Client: What chemical problem does this site pose?

Consultant: A binder must fit a surface of beta strands where lysines and acidic residues lie among hydrophobic side chains, and covering a charge without giving it a partner costs energy. The target is an alpha-L-rhamnosidase C-terminal domain-containing protein from Companilactobacillus kimchii.

Client: Here is the target: MVENIGGLSPIDPGYRKFKVVIPNDSRFSSSKLNYQSSNGLIKVNWKRVADKLMVQIHVPFNTTAQLIIKRKIKELGSGDYEFNV

And the starting nanobody: QVQLVESGGGLVQAGGSLRLSCAASGRGFSDYGFGWFRQAQGKEREFVATIGILGRKLYYTNSVKGRFTISRDDATNTVYLQMNSLKPEDTAIYYCAAYTASGIVRVSDPRLYDYWGQGTQVTVSS

Here is the predicted structure of the unmutated complex.
Amino acid sequence: MVENIGGLSPIDPGYRKFKVVIPNDSRFSSSKLNYQSSNGLIKVNWKRVADKLMVQIHVPFNTTAQLIIKRKIKELGSGDYEFNV
Amino acid sequence: QVQLVESGGGLVQAGGSLRLSCAASGRGFSDYGFGWFRQAQGKEREFVATIGILGRKLYYTNSVKGRFTISRDDATNTVYLQMNSLKPEDTAIYYCAAYTASGIVRVSDPRLYDYWGQGTQVTVSS
């Protein structure tokens, strides 16, 4: 399945590996996504603050997130992450 | 640039409480995430707690959940760690640290925090 911008989708069954697409336009001011997968709770939260998009992601234990930002790909192991775009 | 100075450490009996303070000086206090890390003698520096950049998000290592509370006071540019029900294994040097979100920061990874205080010793006797 091909992800669109700003979405969450599985790469492996049960979201053992999943894709997160962070939006790169100004049409959205915030998002809060909590998705209970069979492999744990995935959290993807972001909010536009001033001229930046502040993002928080929780990657469940023993899962991997493929993060897509402005056509760049980053792989994140389990844990809690914060960054701006 | 932010400079961090910890205080409030000391000797306390098991079961007791301490409150650590981290005074931040410099511009942009609200632009930083702040964390507490600790290092026991002979061990690696480990994550304790972080109060994140995105609002009131609080992160704790499992061994301190329910006992430690991190907070911040933007009026005084100060970060606190309230430590209750202290145990001998909490004995360590406690460091205050700060990051900006210019890169991707895993909040439990000390290598991704850009600014550090000098540390304050906490000793918990049995």

Consultant: Numbering runs sequentially along each chain, not by an antibody scheme. Every structure and binding effect we discuss is inferred by computation, not observed.

Client: How does R106E with V107S affect the thermodynamic favourability of binding?

Consultant: It is predicted to drop sharply. In the binder's CDR3 loop, Arg106 lies against target Tyr81 and hydrogen-bonds to the Ser78 backbone, while Val107 pairs backbones with target Asp80. The candidate cannot be placed reliably, and neither substitution can be blamed alone.

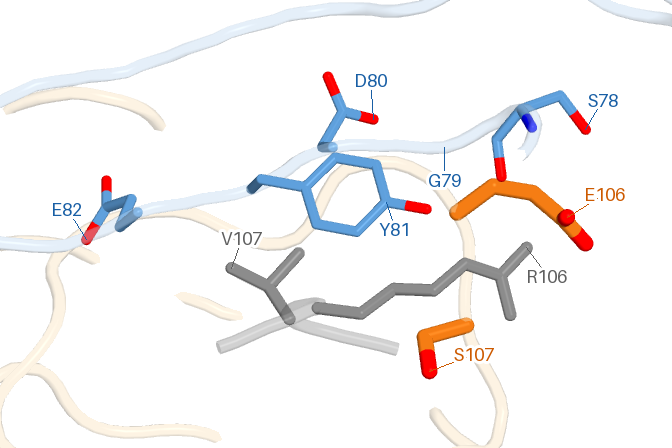
R106E and V107S laid onto the earlier pose near target Ser78, Asp80 and Tyr81, with old side chains gray, new ones orange and target residues blue. Only one of the repeated predictions is pictured each time, with dashes for its possible hydrogen bonds; the description keeps to bonds found in a majority of the models.

Client: Does V105E weaken or strengthen the binder's grip?

Consultant: It greatly weakens the predicted grip. Binder Val105 makes a backbone hydrogen bond with target Glu82. Glutamate yields no trustworthy pose, so repulsion between the acids is only an inference.

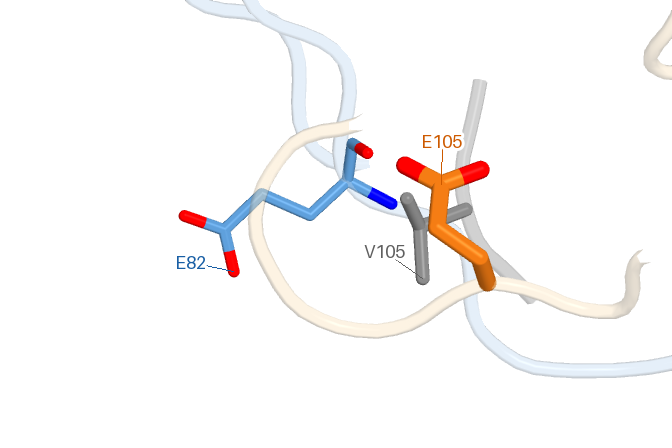
V105E beside target Glu82.

Client: Should G55E bind worse than the working design?

Consultant: No, it is expected to bind better. Gly55, in the binder's CDR2, has no steady contact, whereas glutamate forms a salt bridge with target Lys47, the likely source of the gain. G55E joins the working design.

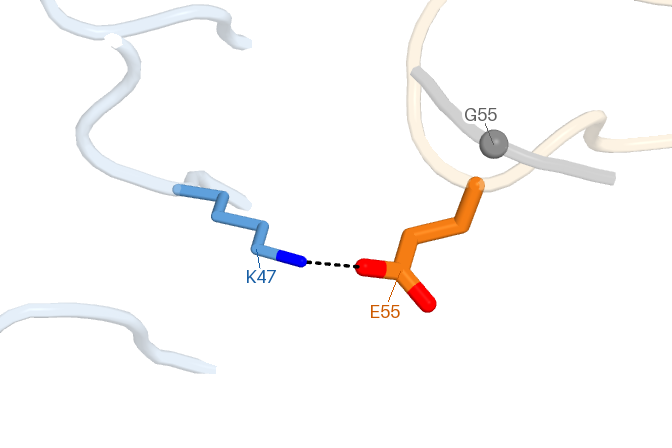
G55E beside target Lys47.

Client: Would I regret ordering L54Y with I104R?

Consultant: Probably; predicted binding gets far worse. Binder Tyr54 keeps leucine's contacts and adds target Trp46. But binder Ile104 rests against target Lys74, Tyr81 and Phe83, and arginine trades that packing for a positive charge near the lysine. That looks costly, though the substitutions are not separated.

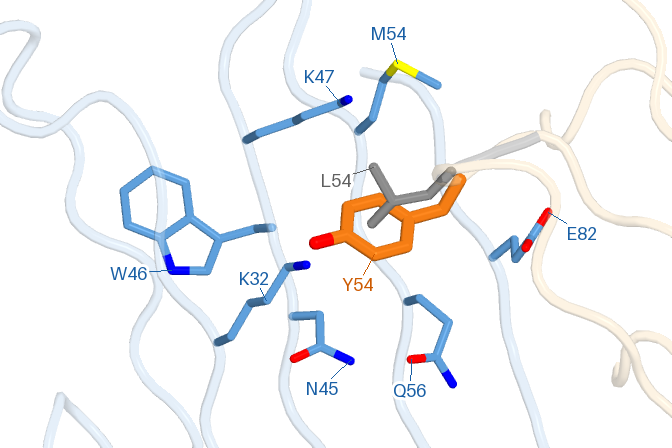
L54Y among target Asn45, Trp46, Lys47, Met54 and Gln56.

Client: What does I53L do to the favourability of binding?

Consultant: It goes up in the predictions, so I53L is carried forward. Both isomers touch target Met54 and make a backbone hydrogen bond to Glu82. Some CDR3 contacts disappear, so the contacts do not explain the gain.

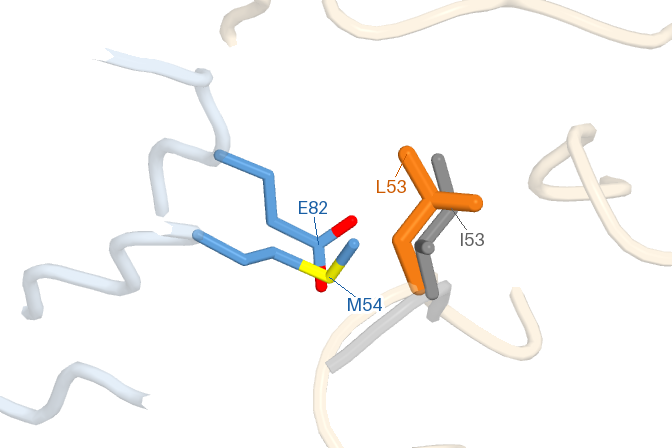
I53L with target Met54 and Glu82.

Client: Does K57F tighten or loosen the grip?

Consultant: It loosens the modelled grip considerably. Binder Lys57 sits near the like charge of target Lys43 and touches Gln56. Phenylalanine removes that repulsion and adds contact with target Glu82, but binder Glu55 loses its salt bridges to target Lys32 and Lys47, which may outweigh the relief.

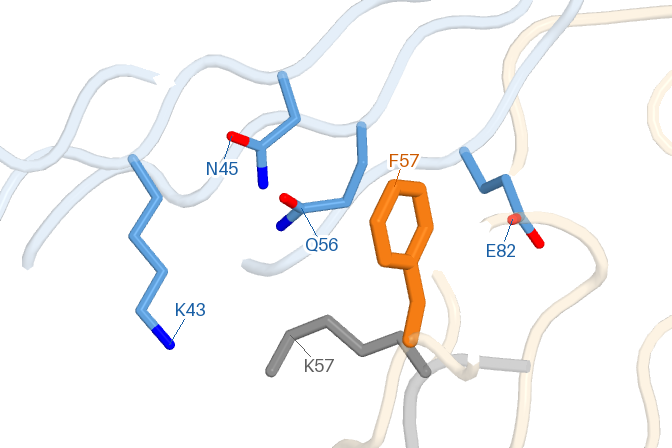
K57F near target Lys43, Gln56 and Glu82.

Client: Should V105A fall behind the working design?

Consultant: Yes, far behind in predicted binding. Binder Ala105 only grazes the target strand, and the backbone bond to target Glu82 disappears. Beta-branched valine favours an extended backbone, so it may hold this stretch in shape for pairing.

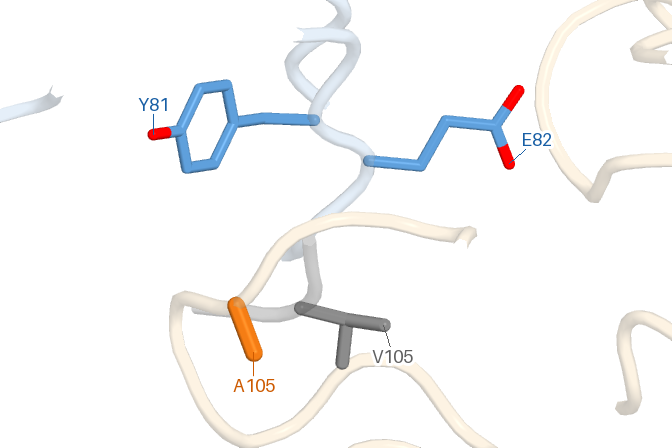
V105A beside target Tyr81 and Glu82.

Client: Is G103D with V105S an order I'd regret?

Consultant: Probably; computed binding is much poorer. Binder residue 103 hardly meets the target either way, while Ser105 loses the backbone bond to target Glu82, and the bridge to target Lys47 goes too. This resembles the alanine result, although G103D could contribute.

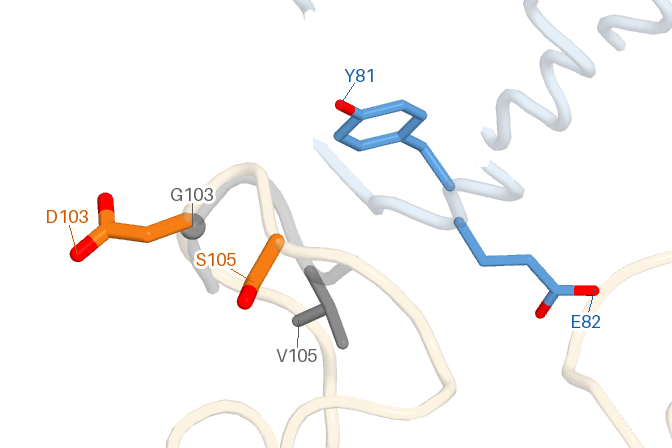
V105S and G103D near target Tyr81 and Glu82.

Client: How does favourability respond to E55Y with Y59R?

Consultant: It is predicted to go down. Binder Tyr55 leans on target Lys32 but cannot replace glutamate's salt bridges. Binder Arg59 gains a bridge to target Asp80 while giving up tyrosine's packing and hydrogen bond with Glu82. The new charge pair apparently does not cover the combined losses.

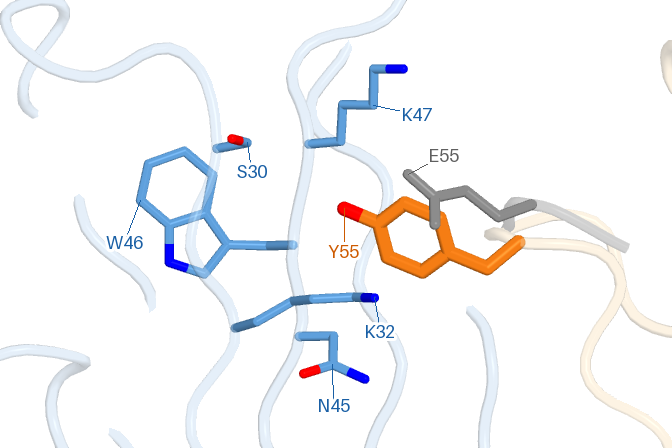
E55Y near target Lys32 and Lys47.

Client: Is the grip stronger or weaker with I104P?

Consultant: Much weaker, as modelled. Proline still touches target Lys74 and Phe83 but exchanges Tyr81 for Leu76, and the bridge to target Lys47 is lost. Its ring restricts the backbone and may distort the neighbouring strand pairing.

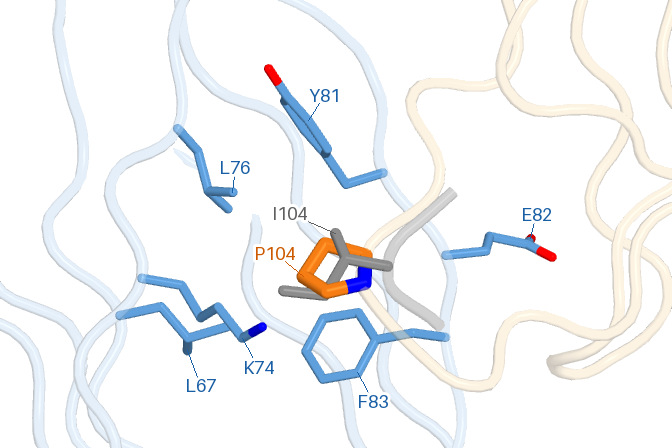
I104P among target Lys74, Leu76, Tyr81 and Phe83.

Client: Should the candidate with L54F and V107I bind worse than the working design?

Consultant: No, better by prediction, and both are kept. Binder Phe54 gives up target Lys47 but reaches Trp46 and Glu82, adding a backbone hydrogen bond to the latter. Binder Ile107 retains valine's contacts with target Asp80 and Glu82. The broad ring may fit better, but neither substitution is tried alone.

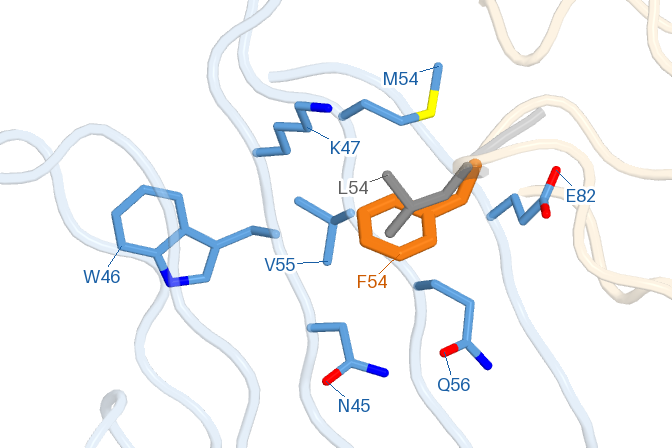
L54F among target Asn45, Trp46, Met54, Gln56 and Glu82.

Client: Would I regret A101H, binding-wise?

Consultant: Not really; predicted binding is about the same, and alanine stays. Binder Ala101 touches target Phe83 and pairs backbones with Asn84. Histidine loses that pairing but hydrogen-bonds to target Glu82 and Asn84. Its wider contacts may merely repay the cost of shedding water.

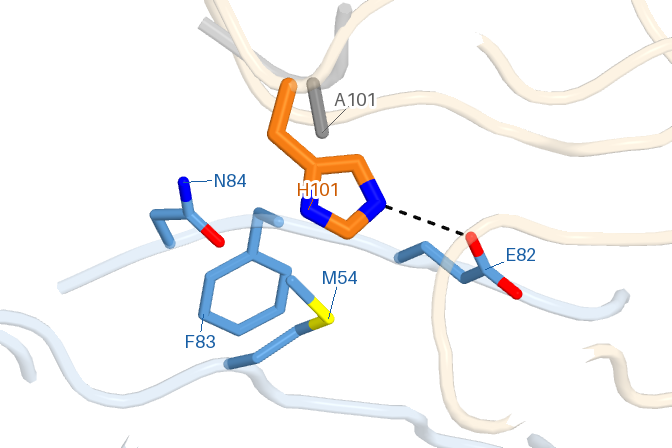
A101H near target Met54, Glu82, Phe83 and Asn84.

Client: How is favourability affected by K57Y?

Consultant: The computed favourability falls. Tyrosine keeps lysine's contact with target Gln56 and removes the charge near Lys43, yet the bridge to target Lys47 and binder Val105's backbone bond both vanish. As with phenylalanine, a ring here seems to unsettle contacts elsewhere.

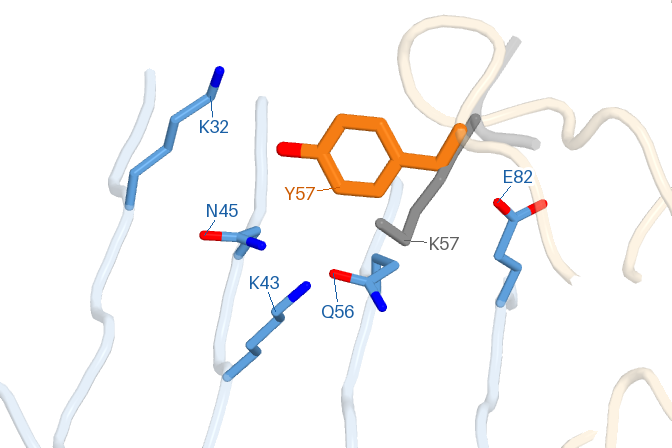
K57Y near target Lys43 and Gln56.

Client: Does A101T weaken or strengthen the hold?

Consultant: Neither; the predicted hold is essentially unchanged, so it is not adopted. Threonine touches target Glu82 and Phe83, with another hydrogen bond to Asn84 replacing the backbone pairing. This position appears tolerant.

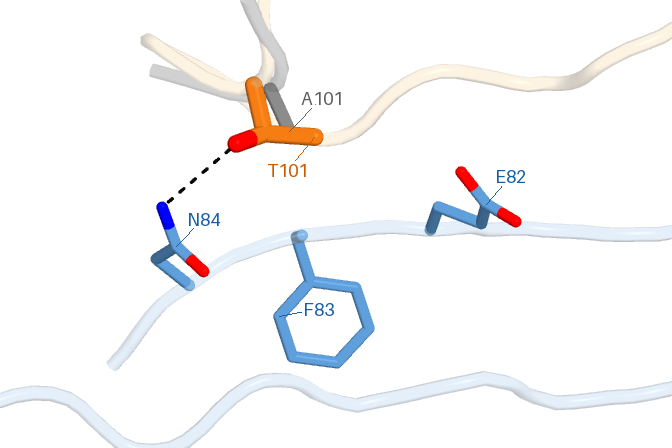
A101T beside target Glu82, Phe83 and Asn84.

Client: In deciding what to keep, should I expect worse binding from R106K?

Consultant: No, expect about the same, and arginine stays. Lysine preserves both the hydrogen bond to the target's Ser78 backbone and the contact with Tyr81, suggesting that either long, positive side chain serves.

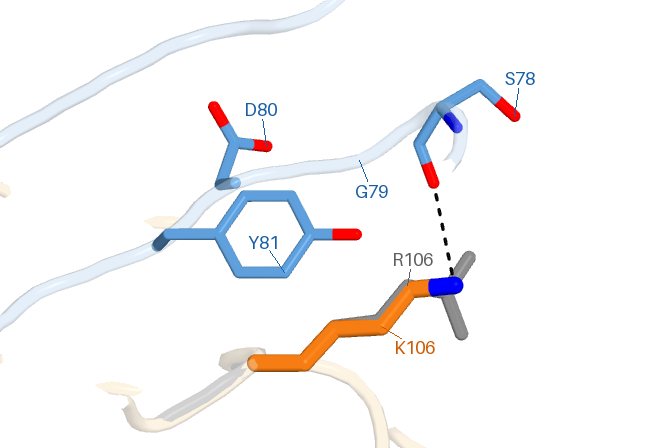
R106K near target Ser78 and Tyr81.

Client: Is F54N something I'd regret ordering?

Consultant: Probably; predicted binding falls steeply. Asparagine hydrogen-bonds with target Val55 and Gln56 but loses the ring's contacts with Asn45 and Trp46. The new polar bonds seem a poor exchange for broad nonpolar packing.

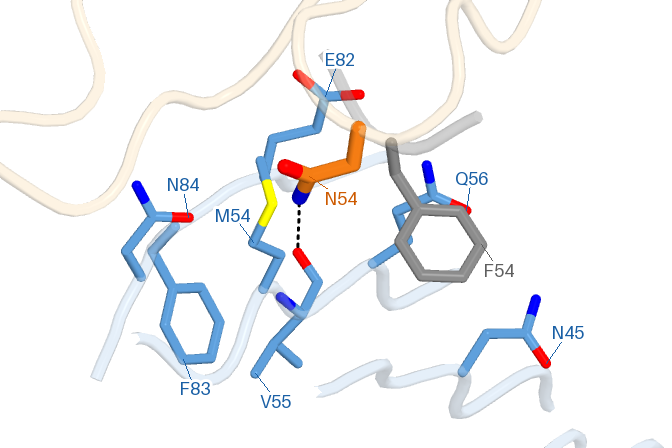
F54N among target Asn45, Met54, Val55 and Gln56.

Client: What happens to favourability with Y99A?

Consultant: It declines in the predictions. Binder Tyr99 hydrogen-bonds to target Glu82, whereas alanine makes no lasting contact. Binder Val105 also loses its backbone bond, so the tyrosine may help position the loop.

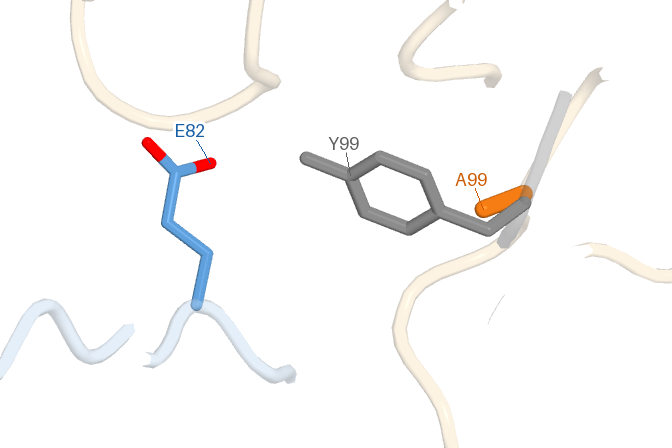
Y99A with target Glu82.

Client: Which way does F54V with E55K move the grip?

Consultant: It weakens the predicted grip. Binder Val54 no longer reaches target Asn45 or Trp46. Binder Lys55 still touches target Lys47, but reversing the charge removes the bridges to it and Lys32. Either loss could matter.

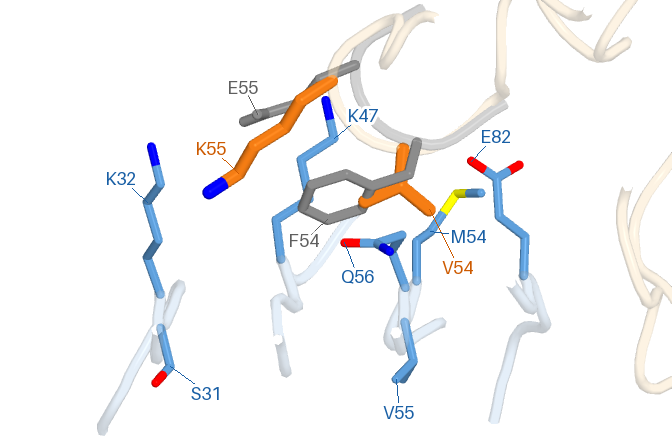
F54V and E55K near target Lys32, Lys47, Met54 and Gln56.

Client: Should F54T bind worse than the working design?

Consultant: Yes, far worse by prediction. Of phenylalanine's partners on the target, only Gln56 remains. Threonine is probably too short and polar to cover this patch.

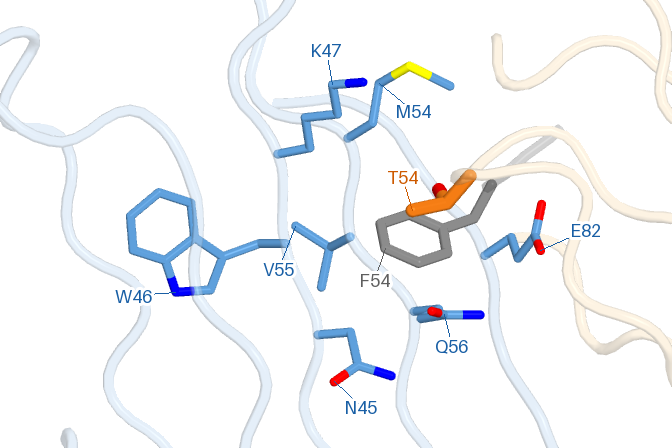
F54T among target Asn45, Trp46, Met54 and Gln56.

Client: Which design comes out best overall?

Consultant: The one carrying I53L, L54F, G55E and V107I. It has a confidently modelled interface and is predicted to bind far better than the start.

Its sequence is: QVQLVESGGGLVQAGGSLRLSCAASGRGFSDYGFGWFRQAQGKEREFVATIGLFERKLYYTNSVKGRFTISRDDATNTVYLQMNSLKPEDTAIYYCAAYTASGIVRISDPRLYDYWGQGTQVTVSS

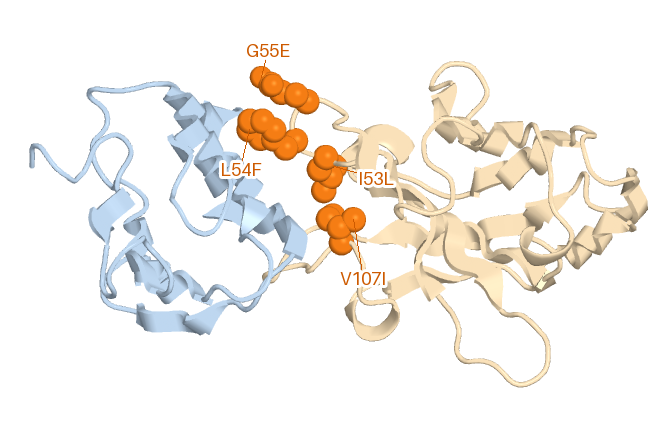
The final complex, with the target pale blue, the binder pale orange and the side chains changed by I53L, L54F, G55E and V107I as orange spheres.

Client: So what does this target want from a binder?

Consultant: The predictions favour a CDR3 that pairs backbones with the target strand at Asp80, Glu82 and Asn84. On the binder, that means valine at 105 and isoleucine or valine at 107, supported by hydrophobic Ile104 and a long, positive side chain at 106. Binder position 101 accepts alanine, histidine or threonine, while Tyr59 and Tyr99 supply hydrogen bonds to target Glu82.

In the binder's CDR2, they favour leucine at 53, a large nonpolar side chain such as phenylalanine at 54 over target Trp46 and Met54, and glutamate at 55 facing target Lys32 and Lys47.

They argue against small polar residues at binder position 54, aromatic rings at 57, alanine at 99, proline at 104 and the replacements tried for Val105. Positive charge at 55 or 104 and negative charge at 106 also look unfavourable, though that evidence comes only from paired substitutions.